Student: The target is the cell shape determination protein CcmA from an unclassified Chloroflexota bacterium, possibly just one domain of it: MAIPQGSNVRADEIIETSIGSSVSMQGILKAEGNIRIDGLFEGKIETAGNVIVGRTGAVAADIVARNVLVAGKVKGNIQAHDRLEIIASGKVLGDIEAITLYIEEGGRHHGQTRMAGDEDADQFLLEGPR

The starting binder is this nanobody: QVQLVESGGGLVQAGGSLRLSCAASGFDVEFYNMAWYRQAPGKEREWVAAIKAGDDSTKYADSVKGRFTISRDNAKNTVYLQMNSLKPEDTAVYYCYVRVFGRYWGQGTQVTVSA

Where do they meet?

Tutor: With each chain numbered sequentially, not by an antibody scheme, the site spans several target strands, their loops, and a helical stretch around Phe124. It is rich in acidic residues, including Glu32, Glu46, Asp82 and Glu119. The nanobody covers it with its three binding loops, CDR1 to CDR3, and some framework. All structures and outcomes here are computed, so the verdicts reflect predictions and not measured affinities. Each variant is compared with the reference, the best design so far.

Student: What does Ala53→Asn in CDR2 do?

Tutor: It gives a predicted loss. Ala53 only grazes target His81, and the variant cannot be placed confidently on the target. A larger polar side chain may fit poorly here, but such a faint contact explains little.

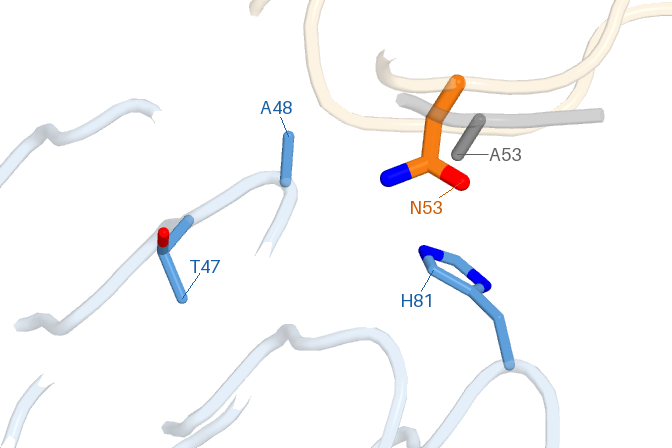
Ala53→Asn is shown with the old side chain gray, the new one orange, and target Thr47, Ala48 and His81 blue. Only one of the repeated predictions is pictured each time, with dashes for its possible hydrogen bonds; the text counts only contacts that most of the models share.

Student: And Asp28→Lys in CDR1?

Tutor: Predicted affinity falls. Asp28 forms a salt bridge with target Lys30, though it also lies near the like-charged target Glu46. The variant has no reliable pose, but reversing the charge presumably turns attraction to Lys30 into repulsion.

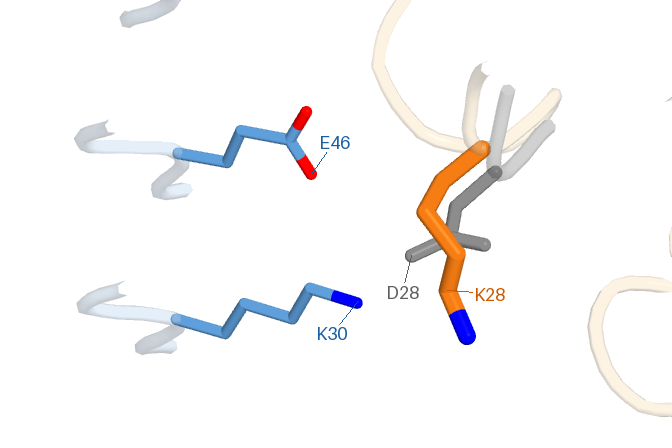
Asp28→Lys appears beside target Lys30 and Glu46.

Student: How does Tyr32→Met, in the same loop, fare?

Tutor: It is predicted to impair binding. Tyr32 hydrogen-bonds to target Glu46 and rests against target Val64. Methionine's placement is uncertain; it is hydrophobic but has neither ring nor hydroxyl, so it probably cannot do both jobs.

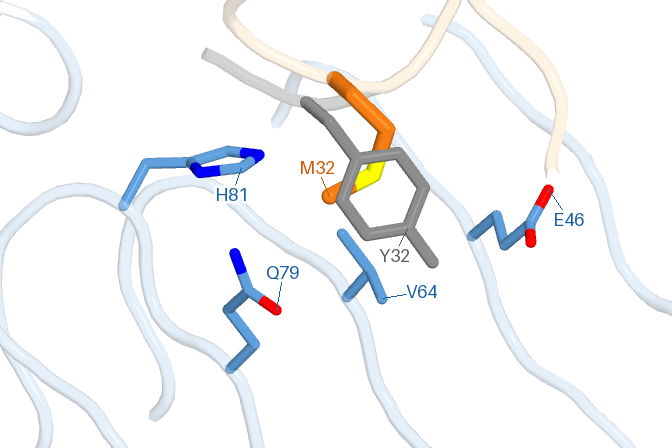
Tyr32→Met is drawn with target Glu46, Val64, Gln79 and His81.

Student: What about Phe31→Lys, Lys52→Trp and Tyr97→Asn together, one in each loop?

Tutor: That variant is inferior by the score, with no dependable pose. In the reference, Phe31 lies against target Lys30, Glu46 and Thr47, Lys52 pairs with target Asp82, and Tyr97 contacts target Ala121. Two packing rings and a salt bridge go at once, so the blame cannot be assigned.

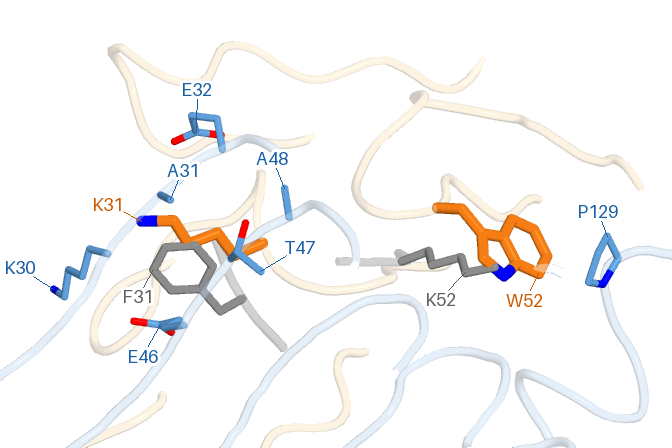
Phe31→Lys and Lys52→Trp are shown with target residues including Lys30, Glu46, Thr47 and Pro129.

Student: And Phe31→Thr and Tyr32→Ala, with Lys59→Pro in CDR2?

Tutor: The combination is predicted to be harmful. It removes both CDR1 rings that meet target Glu46, while proline replaces a lysine that merely brushes target Glu127. The new arrangement is unresolved; lost packing or proline's backbone constraint could each contribute.

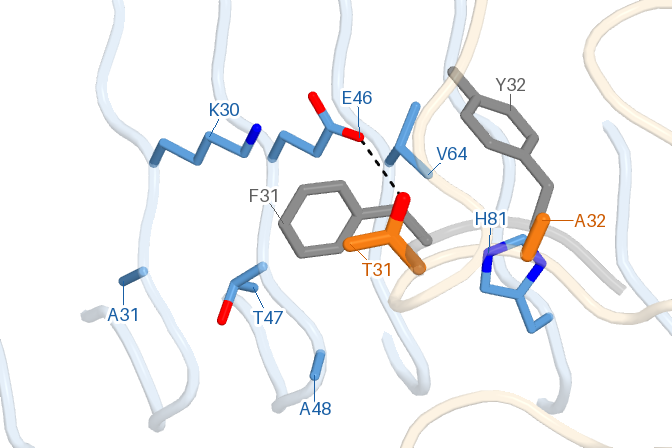
Phe31→Thr and Tyr32→Ala appear with target residues including Lys30, Glu46, Thr47 and Val64.

Student: What happens with Phe101→Ala in CDR3?

Tutor: The result is a predicted loss. Phe101 nestles against target Asp62, Val64, Asn77, Ile78 and Gln79, with a backbone hydrogen bond to Gln79. No trustworthy pose emerges for alanine, whose methyl group is probably too small to cover that patch.

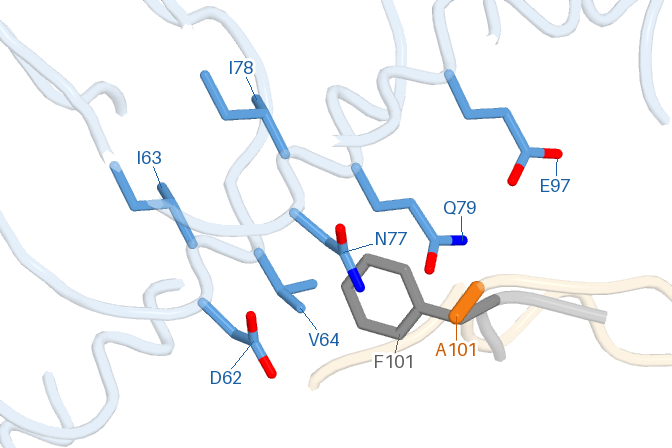
Phe101→Ala is drawn with target residues including Asp62, Val64, Asn77, Ile78 and Gln79.

Student: And Gly54→Phe in CDR2?

Tutor: It is inferior by the score, so the starting design remains the reference. Gly54 makes only glancing contact with target Ala48, and the variant's position is uncertain. The loop may lack room for a ring, or need glycine's backbone freedom.

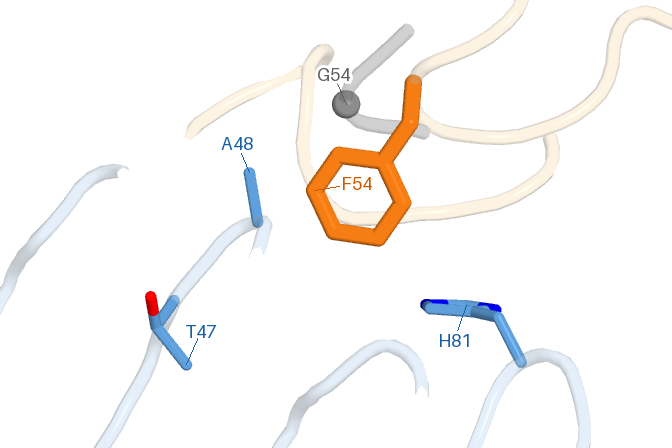
Gly54→Phe appears near target Thr47, Ala48 and His81.

Student: What about Ala53→Pro and Lys59→Tyr in CDR2, with Gly102→Thr in CDR3?

Tutor: They bring a large predicted gain, and this variant becomes the reference. Where Ala53 grazes target His81, Pro53 packs against both that residue and target Ala48, and it may also stiffen the loop. Position 59 exchanges a faint contact with target Glu127 for one with Gly128, and position 102 has no stable contact before or after. Binder Arg99 stops packing against target Glu97. Proline's fit is a plausible contributor, but this variant cannot separate the three substitutions.

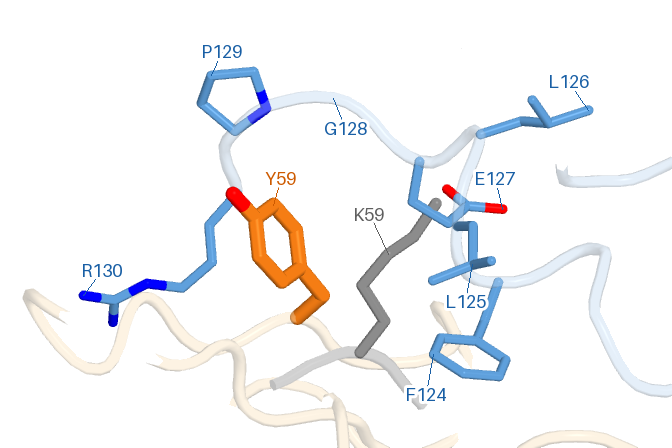
Lys59→Tyr is shown along the target stretch from Phe124 to Arg130.

Student: How does Val100→Tyr in CDR3 compare?

Tutor: Predicted affinity falls sharply. Val100 scarcely reaches target Gln79, and the variant has no convincing pose. The contacts do not explain so large an effect, though a bulky ring might disturb its binder neighbours Arg99 and Phe101.

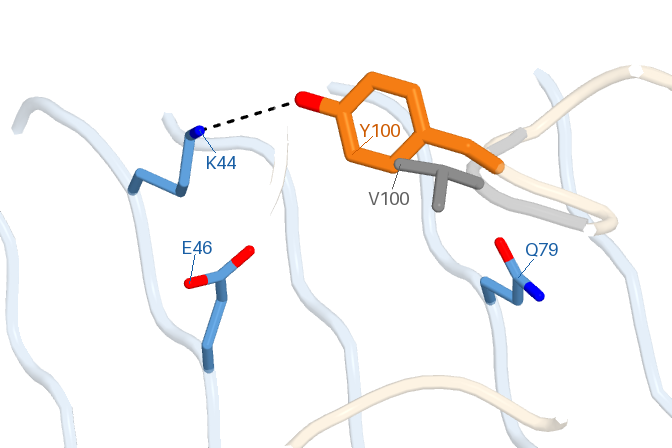
Val100→Tyr is drawn with target Lys44, Glu46 and Gln79.

Student: And Gly54→Met and Tyr59→Leu, with Arg99→Tyr in CDR3?

Tutor: Together they give a large predicted loss. Met54 and Leu59 turn faint contacts into packing, the first against target Ala48 and the second against target Glu127 and Gly128. Tyr99 keeps the backbone hydrogen bond to target Gln79 and lies against target Gln79, Glu97 and Arg114. It removes a like-charge pairing with Arg114, but also arginine's salt bridges to target Glu119 and Asp122. Those bridges may outweigh the added packing, although the CDR2 substitutions could also be responsible.

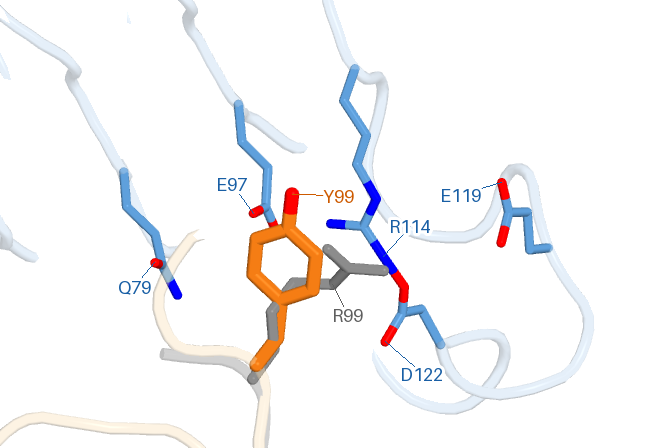
Arg99→Tyr appears among target Gln79, Glu97, Arg114, Glu119 and Asp122.

Student: What does Gly54→Pro do alone?

Tutor: It is predicted to impair binding. Proline packs against target Ala48 and Arg66, where glycine only skims Ala48, and binder Lys52 gains hydrogen bonds to the target backbone at Phe124, Leu125 and Glu127. These added contacts do not explain a loss; perhaps the loop prefers a shape that glycine adopts more easily.

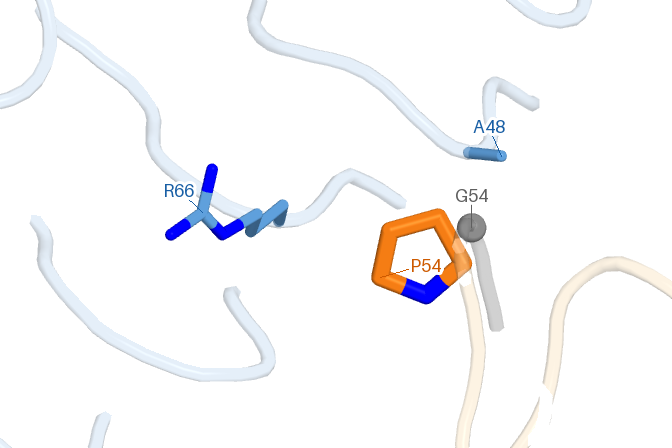
Gly54→Pro is shown beside target Ala48 and Arg66.

Student: And Lys52→Arg, nearby in CDR2?

Tutor: Predicted affinity rises, making this the new reference. Lys52 pairs with target Asp82 in the starting design, but in the outgoing reference it only brushes target Leu125. Arg52 restores the salt bridge, probably because its longer reach and broad charged group meet the carboxylate more readily.

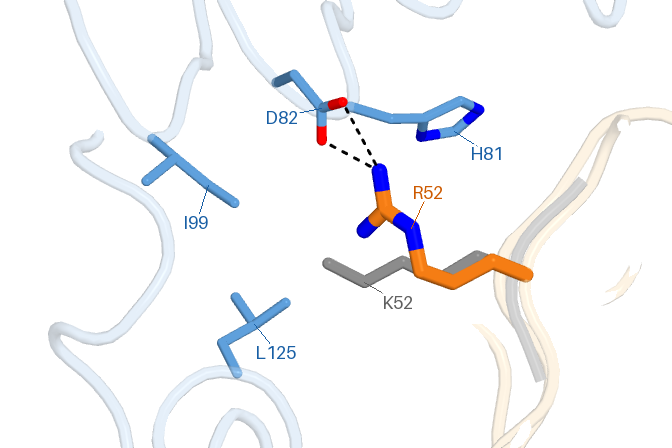
Lys52→Arg is drawn with target His81, Asp82, Ile99 and Leu125.

Student: With Arg52 in place, how does Gly54→Pro fare?

Tutor: It is far inferior by the score. Glycine still just touches target Ala48, and this time the proline variant cannot be positioned reliably. Losses in both backgrounds support the inference that backbone freedom matters here.

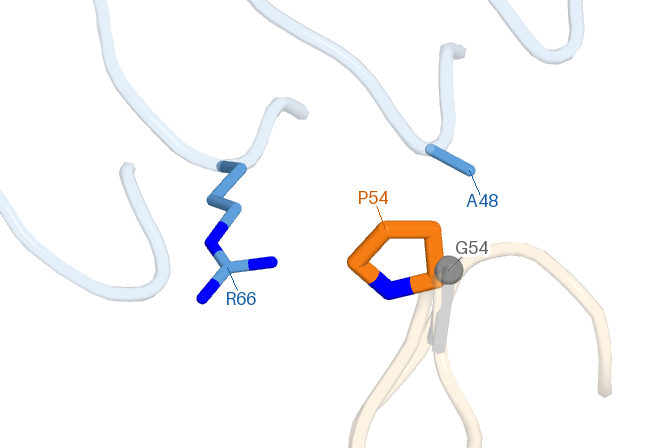
Gly54→Pro appears with target Ala48 and Arg66.

Student: What about Asn33→Phe in CDR1?

Tutor: It is predicted to be very harmful. Asn33 rests against target Phe124, and phenylalanine extends that contact to target His81 and Leu125. Binder Tyr37 and Arg103 also gain packing with target Phe124 and Glu119, respectively, and binder Arg99 gains a salt bridge to target Asp122. The contacts leave the loss unexplained, though the ring may crowd the target's helix.

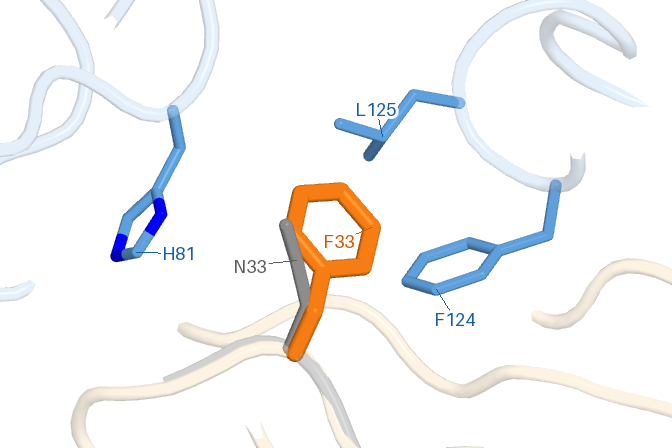
Asn33→Phe is shown with target His81, Phe124 and Leu125.

Student: And Phe31→Leu by itself?

Tutor: A large predicted loss follows. Leucine keeps the backbone hydrogen bond to target His81 and the packing against target Glu46 and Thr47, but contacts target Ala48 instead of Lys30. Binder Arg99 again gains a salt bridge to target Asp122. Hydrophobicity alone seems insufficient at position 31, where a broad, flat ring probably covers the strands better.

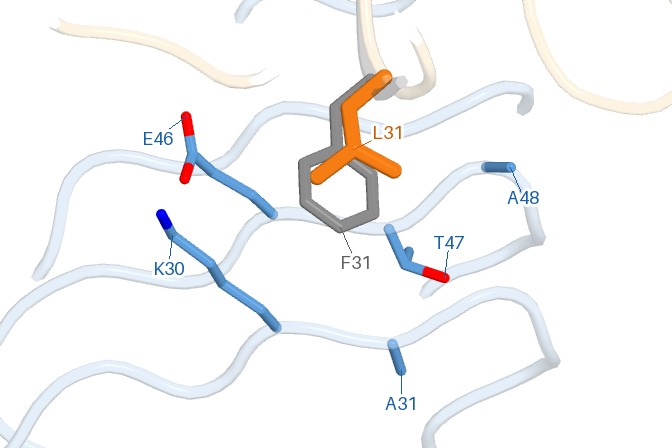
Phe31→Leu is drawn with target Lys30, Ala31, Glu46, Thr47 and Ala48.

Student: What does Glu30→Arg do, next door in CDR1?

Tutor: It is predicted to improve binding and is carried into the reference. Binder Glu30 sits near target Glu32, putting two negative charges together. Arg30 forms a salt bridge with that glutamate, apparently converting repulsion into attraction.

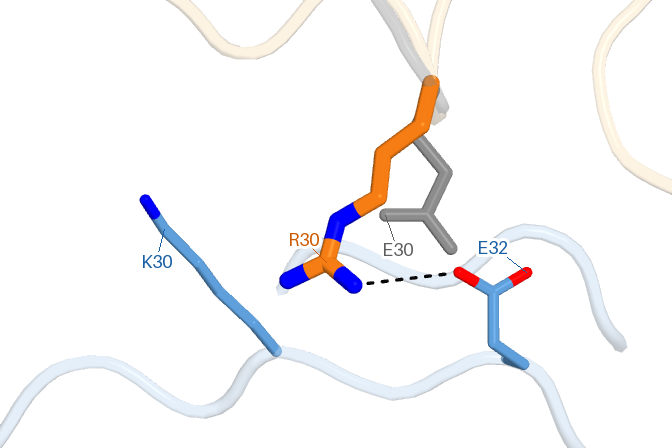
Glu30→Arg appears beside target Lys30 and Glu32.

Student: And Asp28→Ala?

Tutor: Predicted affinity falls. Alanine makes no lasting target contact, giving up the salt bridge with target Lys30 along with the like-charge pairing with target Glu46. Since lysine also loses here, the bridge seems worth more than the repulsion costs.

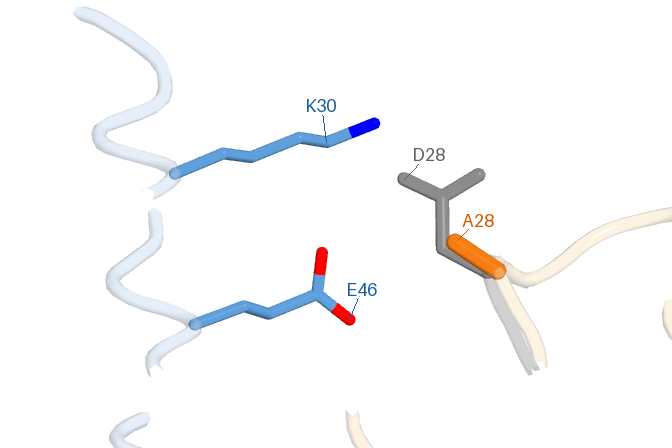
Asp28→Ala is shown with target Lys30 and Glu46.

Student: What about Tyr59→Lys, restoring the starting residue?

Tutor: The reversal is a predicted loss, so tyrosine stays. In this reference, Tyr59 lies against target Gly128 and Pro129, whereas lysine only skims target Phe124, Glu127 and Gly128. A ring probably suits that glycine and proline surface better. This isolates a benefit of Tyr59 in the present background, but leaves the separate roles of Pro53 and Thr102 open.

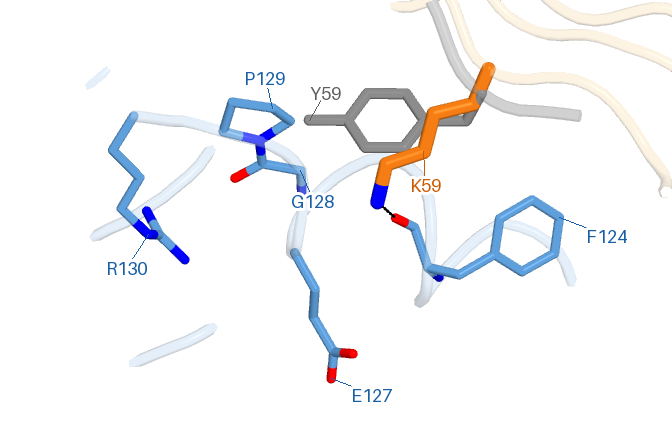
Tyr59→Lys is drawn with target Phe124, Glu127, Gly128, Pro129 and Arg130.

Student: Which design comes out best overall?

Tutor: The one carrying Glu30→Arg, Lys52→Arg, Ala53→Pro, Lys59→Tyr and Gly102→Thr. It is far superior to the start by the score, and its interface is predicted with confidence.

Its sequence is: QVQLVESGGGLVQAGGSLRLSCAASGFDVRFYNMAWYRQAPGKEREWVAAIRPGDDSTYYADSVKGRFTISRDNAKNTVYLQMNSLKPEDTAVYYCYVRVFTRYWGQGTQVTVSA

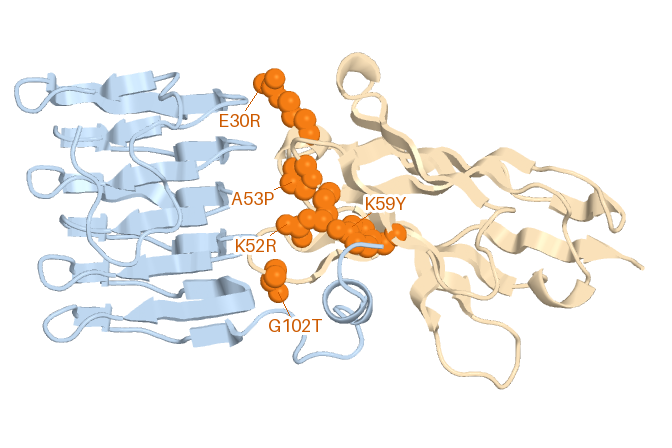
The whole final complex is shown with the target pale blue, the binder pale orange, and side chains that differ from the start as orange spheres.

Student: So what does this target want from a binder?

Tutor: The predictions favor aromatic rings against the target's strands: binder Phe31 over Lys30, Glu46 and Thr47, binder Tyr32 at Glu46 and Val64, and binder Phe101 on the patch around Val64 and Gln79. They also favor binder Tyr59 against target Gly128 and Pro129. In the final model, binder Asn33, Ala35, Trp47, Ala50 and Tyr97 surround target Phe124, while binder Tyr37 and Trp105 meet target Ala121, though most of these are untested individually.

Charges are favored where they match a local partner: binder Arg30 for target Glu32, Arg52 for target Asp82, and an acidic Asp28 for target Lys30. Binder Arg99 and Arg103 add modelled salt bridges to target Glu119, and Arg99 also pairs with target Glu97. Pro53 and Thr102 are supported only as part of a combination.

The predictions argue against replacing the rings at binder positions 31, 32 and 101 with nonaromatic side chains, removing the charge at 28, replacing Gly54, or putting bulky rings at 33 and 100. Extra contacts alone are a poor guide, since several variants gain them while predicted affinity falls.